Nanobody design against a Methylophaga PilZ domain-containing protein

The surface covered by the nanobody was a largely nonpolar patch of strands and loops on a PilZ domain-containing protein from Methylophaga, bordered by the target's polar C-terminal tail. All structures and binding effects here are computed predictions, not measurements, and may be mistaken.

Target sequence: MSQDYEEKRSFTRMRVETTVRFSVNRNSDITYEGLSRDLSATGLLMQADYAPPLGAELHLEMHTDNERLPPFVADGEVLRVEADPAESGKYLISVALNSTQ

Starting nanobody: QVQLVESGGGLVQAGDSLRLSCAASGRTFVLDLDGWFRQALGKEREFVAVISESGNYIYYTDSVKGRFTISRDNAKNTVYLQMNSLKPEDTAVYYCARTNVLRFLSGLNKGDADYWGQGTQVTVSS

Co-folded model of the target and the binder:
């Protein structure tokens, strides 16, 4: 007897679309780098090898390989930080982005 | 759901100006990008311009830079496209669209957006 297992690919990172550069709590002397993973209407999920503190203020710049496009700049607050179960030494960071309205 | 309604299209002569408006029914969020795409007869829909919720992020396709200006009035939940020095090559159906920053930064070329208006015809005669 054989069992057919539906193989679900975990999300393959074949295309890293947007690099996120960020600083923490207005300390612009130190810049960290992450990769965007997902969006909601009010927030960003990113992956980084640095775990910012919960509640930290972030200043973010979202960059692309296309040099013709200017980076997108936003500010936000860290809502959640979890170790990424798929990649040792990486963290998944949920950020609530500040609305200008 | 977001509804987008364009107005302001018409028939004009080369060198004229037109102003398009796009009224949105829902709120605009920080990562929304609103903008304009156009589709000429027999061609694929192409990107024209986008603006962020704050107005701090603006980008134009090369063929309209210096002639078109995108702007917004958040009190009216409306995005504008001021089109100056119109050319016959600008003839197209113009669509208001809403996308998001990550989709936009990932690729521009296929007229890809989450919400679309009905389109408004702009015809520029020589």
């Amino acid at each position: 007897m054989s069992q057919d297992y539906e193989e679900k690919r975990s999300f393959t990172r074949m295309r890293v679309e947007t690099t996120v550069r960020f600083s923490v709590n207005r300390n612009s002397d130190i810049t960290y780098e992450g990769l965007s993973r997902d969006l909601s209407a009010t927030g960003l999920l990113m992956q980084a090898d640095y775990a910012p503190p919960l509640g930290a203020e972030l200043h973010l710049e979202m960059h692309t390989d296309n040099e013709r496009l200017p980076p997108f700049v936003a500010d936000g607050e860290v809502l959640r930080v979890e170790a990424d179960p798929a990649e040792s030494g990486k963290y998944l960071i949920s950020v609530a982005l500040n609305s200008t309205q | 759901q977001v509804q987008l309604v364009e107005s302001g299209g018409g028939l004009v002569q080369a060198g004229d100006s037109l102003r398009l408006s796009c009224a949105a029914s829902g709120r605009t969020f920080v990562l929304d990008l609103d903008g304009w795409f156009r589709q000429a007869l027999g061609k694929e829909r192409e990107f024209v311009a986008v603006i962020s919720e704050s107005g701090n992020y603006i980008y134009y396709t090369d063929s309209v830079k210096g002639r078109f200006t995108i702007s917004r009035d958040n009190a009216k939940n409306t995005v504008y496209l001021q089109m100056n020095s119109l050319k016959p090559e600008d003839t197209a159906v113009y669509y208001c669209a809403r996308t998001n920053v990550l989709r936009f930064l990932s690729g521009l070329n296929k007229g890809d957006a989450d919400y679309w208006g009905q389109g408004t015809q702009v015809t520029v005669s020589s």

Residues are numbered sequentially along each chain, not by an antibody scheme, and belong to the binder unless assigned to the target. Each variant was built on and compared with the parent, the best design up to that point.

The first variant combined Val101 to Ile and Leu105 to Trp in CDR3. Val101 had rested on target Phe72, while Leu105 lay against target Met62 and Thr64 and made a backbone hydrogen bond to the latter. Predicted recognition of the target was better, and this became the parent. Ile101 stayed on target Phe72. Trp105 gave up the hydrogen bond but spread over target Thr18, Met62, His63, Thr64, Leu69 and Phe72. The broad indole probably covered this patch more fully, although the replacements were not separated.

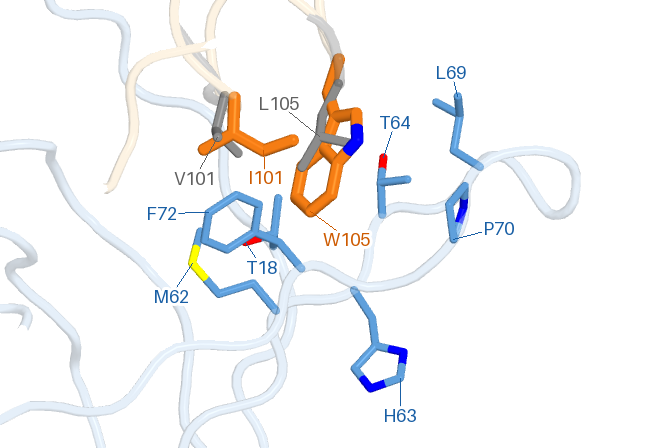
Leu105 to Trp and Val101 to Ile near target Met62, Thr64 and Phe72, with the parent overlaid on the variant, old side chains gray, new ones orange and target residues blue. Dashes in these pictures mark polar contacts in a single prediction; only those that persist from model to model count as bonds in the text.

Glu53 to Arg in CDR2 came with Thr99 to Ser and Ile101 to Val in CDR3. Glu53 had hydrogen bonded to target Ser99 and Thr100, Thr99 had no steady partner, and Ile101 touched target Phe72. In terms of predicted binding, this was a large step backward. Val101 kept its contact, but neither Arg53 nor Ser99 engaged the target. Arginine cannot stand in for a carboxylate as a hydrogen bond acceptor, which may explain part of the loss.

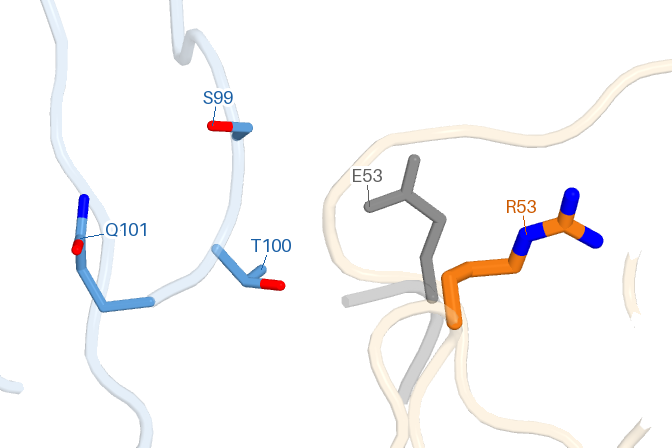
Glu53 to Arg beside target Ser99, Thr100 and Gln101.

Leu33 to Ile in CDR1 was joined by Ser54 to Gly and Tyr57 to Arg in CDR2. Leu33 and Ser54 had only grazed target Phe72 and Thr100, respectively. Tyr57 lay across target Pro70, Pro71 and Phe72 and hydrogen bonded to the Pro70 backbone. After these replacements, the binder was predicted to bind far more loosely, and could not be placed reliably. Exchanging a ring on a proline-rich surface for a flexible, charged chain was a plausible cause.

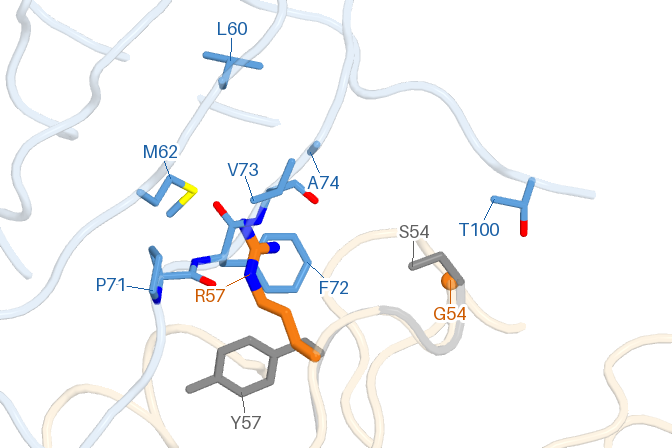
Tyr57 to Arg and Ser54 to Gly near target Pro71, Phe72 and Thr100, with the variant overlaid on the parent's pose.

Another variant carried Glu53 to Leu, Asn56 to Tyr and Ile58 to Leu, all in CDR2. Glu53 had held the target's tail, while Asn56 and Ile58 brushed target Val73 and Pro70, respectively. Modelled recognition was poorer. Tyr56 reached target Gln101 and Leu58 remained marginal, but Leu53 found no partner. The new packing apparently did not make up for the glutamate's hydrogen bonds.

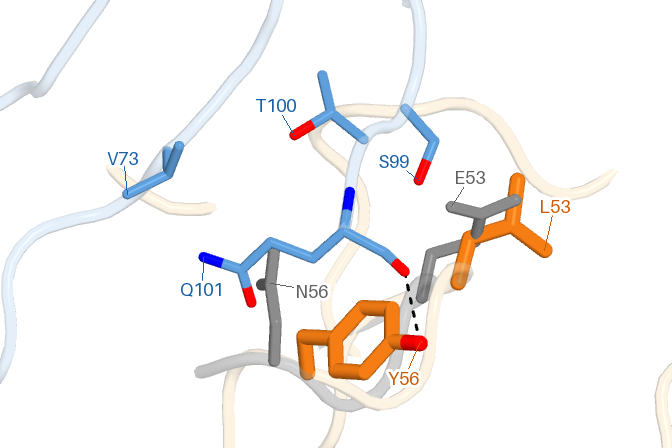
Glu53 to Leu and Asn56 to Tyr near target Val73, Ser99, Thr100 and Gln101.

Phe29 to Gly in CDR1 was paired with Gly107 to Leu in CDR3. In this parent, Phe29 only skimmed target Arg9, and Gly107 had no lasting contact. For predicted binding, the pair was a step backward. Neither new residue engaged the target, and Ser52 came away from target Phe72. The contacts explain little here, though moving glycines may have altered loop flexibility.

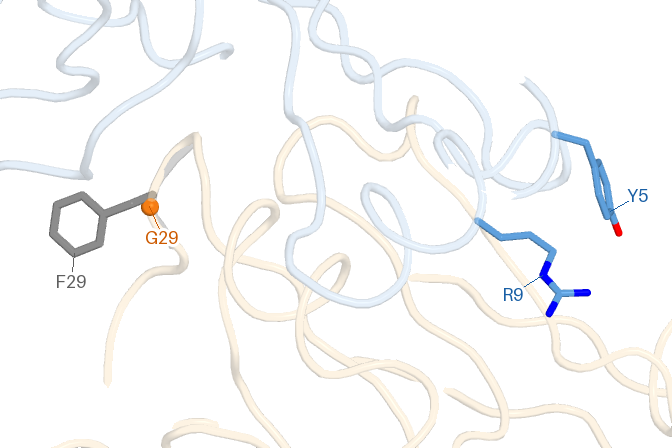
Phe29 to Gly near target Tyr5 and Arg9.

Arg27 to Thr and Phe29 to Leu in CDR1 accompanied Tyr57 to Val. Arg27 had been free of the target and Phe29 nearly so, whereas Tyr57 covered target Pro70 through Phe72. With these replacements, the binder was expected to bind much more weakly. No dependable pose emerged. Valine is nonpolar but probably too short to cover the prolines as the ring did.

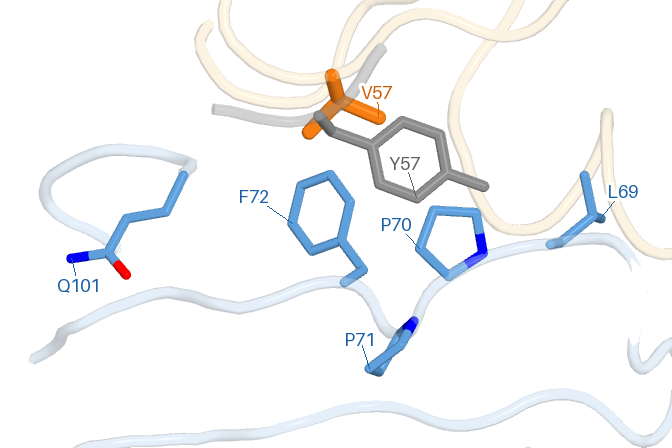
Tyr57 to Val beside target Pro70, Pro71 and Phe72.

Tyr57 to Phe was tested with Ser106 to Thr in CDR3. Tyr57 had both packed on and hydrogen bonded to target Pro70, and Ser106 lightly touched target Met14 and Val16. In this variant, predicted recognition was poorer. Phe57 stayed on target Pro70 and Phe72 but lost Pro71 and the hydrogen bond. Thr106 made no steady contact, and Trp105 slipped off target His63 and Leu69. The ring seemed to preserve much of the fit, and either replacement could have caused the decline.

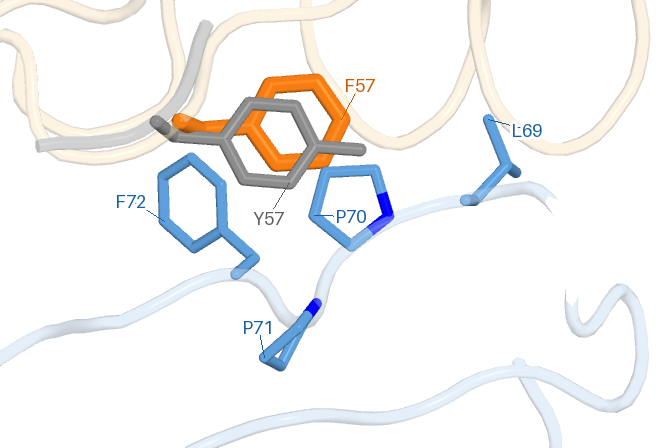
Tyr57 to Phe beside target Leu69, Pro70, Pro71 and Phe72.

Leu102 to Phe, Arg103 to Asn and Asp114 to Tyr were made together in CDR3. Leu102 had leaned on target Leu39, and the other two had no steady partners. In terms of predicted binding, this was an improvement, and it became the parent. Phe102 contacted target Val16, Thr18, Ser36, Leu39, Leu44 and Met62, suggesting that the ring filled a hydrophobic site that leucine had underused. Asn103 grazed target Phe11, Thr12 and Met14, while Tyr114 stayed clear. Tyr57 lost its hydrogen bond, so that bond appeared dispensable.

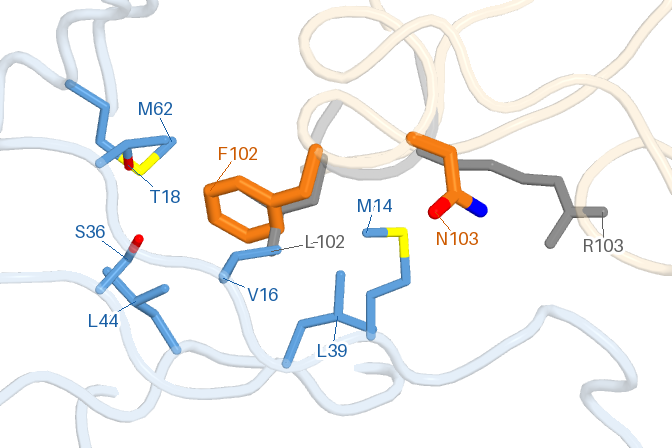
Leu102 to Phe and Arg103 to Asn near target Met14, Val16, Leu39, Leu44 and Met62.

Ile101 to Val, Asn103 to Arg and Gly107 to Ala followed, again in CDR3. Ile101 had sat on target Phe72, Asn103 lightly met target Phe11, Thr12 and Met14, and Gly107 touched nothing steadily. After these replacements, the binder was predicted to bind far more loosely. The pose shifted, with Val101 still on target Phe72 and neither Arg103 nor Ala107 engaged. These small contact changes do not explain so large a loss.

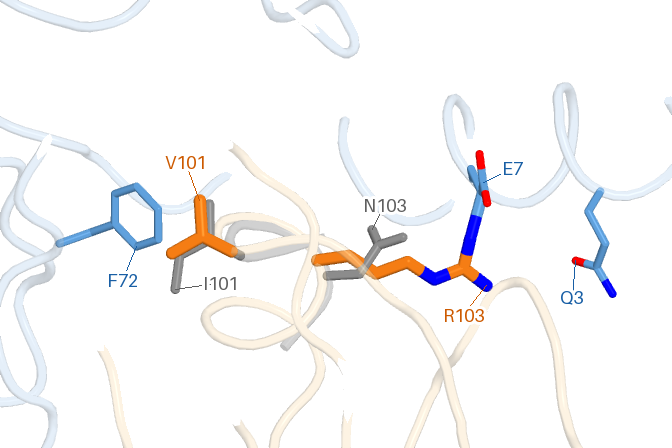
Asn103 to Arg and Ile101 to Val with target Gln3, Glu7 and Phe72, the parent overlaid on the variant.

Arg27 to Phe and Asp32 to Leu in CDR1 were combined with Phe102 to Tyr. Arg27 had no partner, Asp32 brushed target Phe11, and Phe102 occupied the site around target Leu39 and Leu44. Computed recognition was poorer. Tyr102 kept most of the packing and hydrogen bonded to target Thr18. Phe27 grazed target Glu7, Leu32 made no contact, and Phe29 left target Ala41. Burying a hydroxyl may have been costly, but the CDR1 replacements could equally have been responsible.

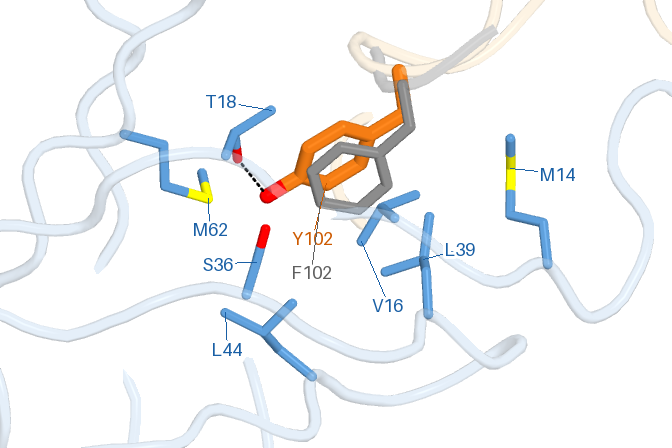
Phe102 to Tyr among target Val16, Thr18, Leu39, Leu44 and Met62.

Asn100 to Ser, Phe102 to Leu and Trp105 to Leu were tried together in CDR3. Asn100 had packed against target Leu39, and the two rings shared target Thr18 and Met62. For predicted binding, this was a major setback. Ser100 barely reached the target, Leu102 missed target Leu44 and Met62, and Leu105 retreated to target Met62 and Thr64. Glu53 also lost hydrogen bonds. The smaller side chains probably left the central patch underfilled.

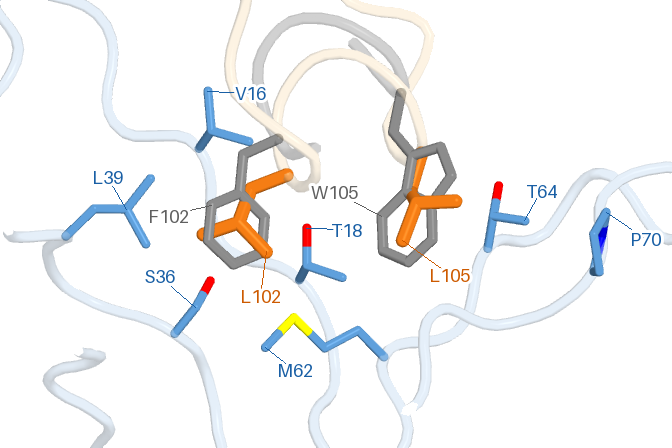
Trp105 to Leu and Phe102 to Leu near target Thr18, Leu39, Met62 and Thr64.

Asn100 to Tyr and Trp105 to Val came with Asp112 to Leu, also in CDR3. Asn100 had adjoined target Leu39, Trp105 covered the patch around target Met62, and Asp112 shared a backbone hydrogen bond with target Thr12. Afterward, expected binding was much weaker, and no trustworthy pose was found. Valine could hardly replace the indole's surface, and tyrosine may have crowded position 100.

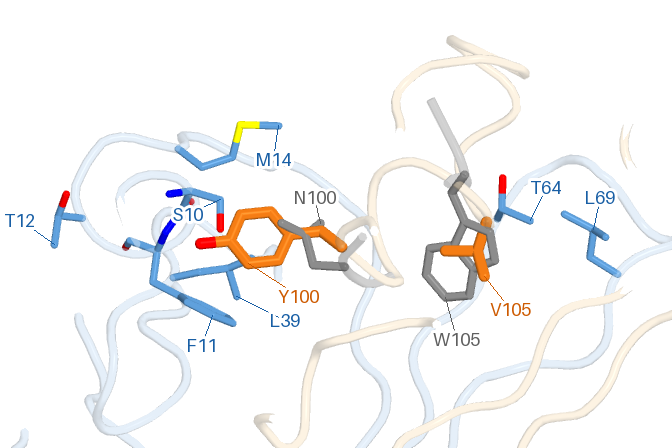
Trp105 to Val and Asn100 to Tyr near target Phe11, Leu39, Thr64 and Leu69.

Phe29 to Trp was combined with Ser52 to Ala and Ser54 to Arg in CDR2. Phe29 had rested on target Ala41 and Thr42, Ser52 on target Phe72, and Ser54 lightly on target Thr100. Predicted recognition was essentially intact, and the parent was retained. Trp29 lost steady contact, Ala52 stayed on target Phe72, and Arg54 packed on target Thr100 and formed a salt bridge with target Asp75. Gains and losses may have cancelled.

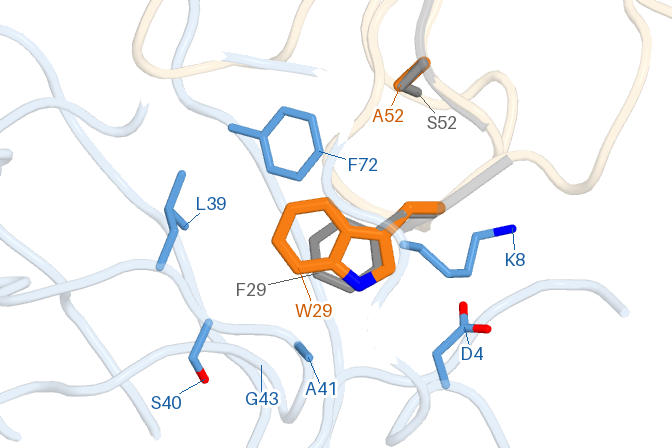
Phe29 to Trp and Ser52 to Ala near target Ser40, Ala41 and Phe72.

Tyr57 to Arg was next joined by Ile101 to Leu and Asn103 to Thr. Tyr57 and Ile101 had converged on target Phe72, with Tyr57 also covering the adjacent prolines, and Asn103 skimmed target Phe11, Thr12 and Met14. In terms of predicted binding, this was a large step backward. In a different pose, Arg57 touched target Phe72 and hydrogen bonded to the target's Gln101 backbone, but left the prolines. Leu101 remained on target Phe72 and Thr103 met target Met14. Loss of the ring was again a likely contributor.

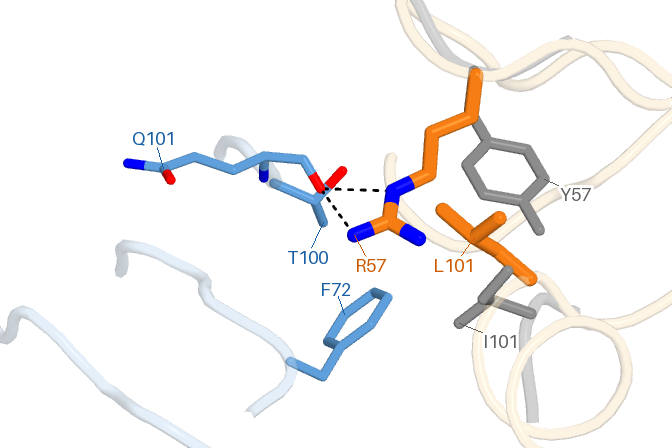
Tyr57 to Arg and Ile101 to Leu near target Phe72, Thr100 and Gln101, with the parent overlaid on the variant.

Ile101 to Tyr was paired with Tyr115 to Arg at the end of CDR3. Ile101 had contacted target Phe72, while Tyr115 hydrogen bonded to target Ser10 and packed on target Phe11. After these replacements, the binder was predicted to bind far more loosely, and its placement was uncertain. Tyr101 may have been too bulky, or Arg115 ill suited to a spot near target Lys8 and Arg9.

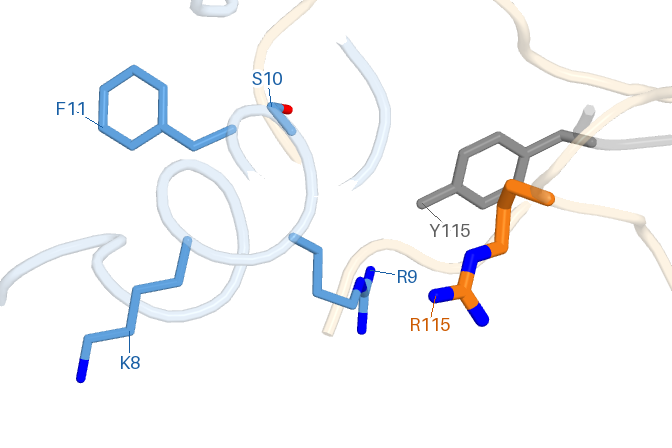
Tyr115 to Arg beside target Lys8, Arg9, Ser10 and Phe11.

Phe29 to Ser, Asn100 to Ser and Trp105 to Phe made up another variant. Phe29 had lain on target Ala41 and Thr42, Asn100 on target Leu39, and Trp105 across the patch around target Met62. Modelled recognition was much poorer. The pose shifted, both serines made only glancing contact, and Phe105 missed target His63 and Leu69. Reduced packing at all three positions probably added up.

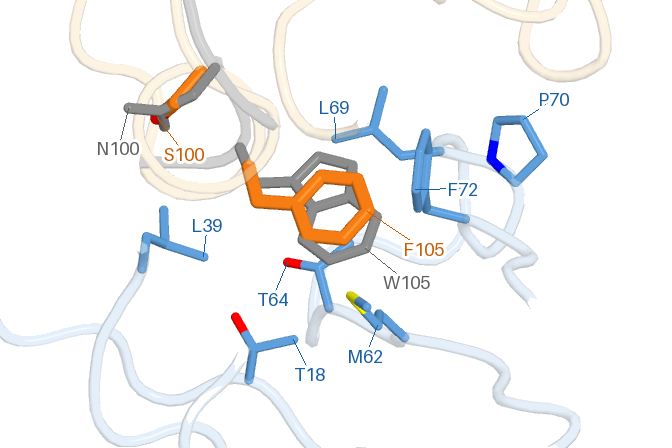
Trp105 to Phe and Asn100 to Ser near target Leu39, Met62, Thr64, Leu69 and Phe72.

The best design carried Val101 to Ile, Leu102 to Phe, Arg103 to Asn, Leu105 to Trp and Asp114 to Tyr. Its predicted binding was far better than that of the start, with moderate confidence in the interface.

Final nanobody: QVQLVESGGGLVQAGDSLRLSCAASGRTFVLDLDGWFRQALGKEREFVAVISESGNYIYYTDSVKGRFTISRDNAKNTVYLQMNSLKPEDTAVYYCARTNIFNFWSGLNKGDAYYWGQGTQVTVSS

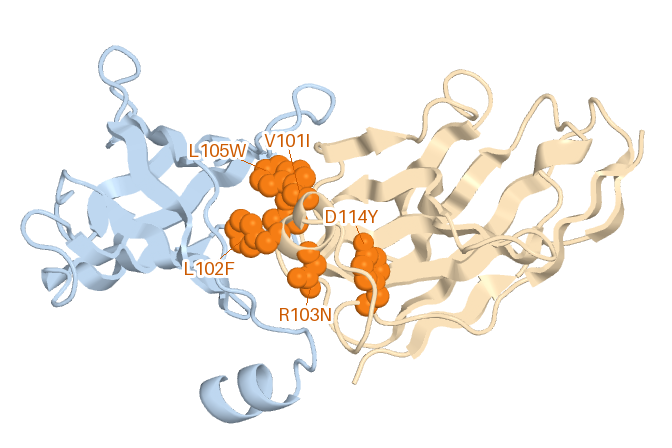
The final complex, with the target pale blue, the binder pale orange and side chains that differ from the start as orange spheres.

No replacement was tested alone, so these preferences are inferred. The predictions favored large aromatics in CDR3: Phe102 against target Val16, Leu39 and Leu44, and Trp105 across target Met62 through Thr64 and Leu69. They favored Ile101 on target Phe72, Tyr57 over the target's prolines, and Glu53 as an acceptor for target Ser99 and Thr100. They also favored keeping Asn100 beside target Leu39 and Tyr115 against target Ser10 and Phe11, while positions 29, 52 and 54 allowed some change. They disfavored smaller side chains at 102 and 105, loss of the ring at 57 or the carboxylate at 53, and arginine at 53, 57 or 115.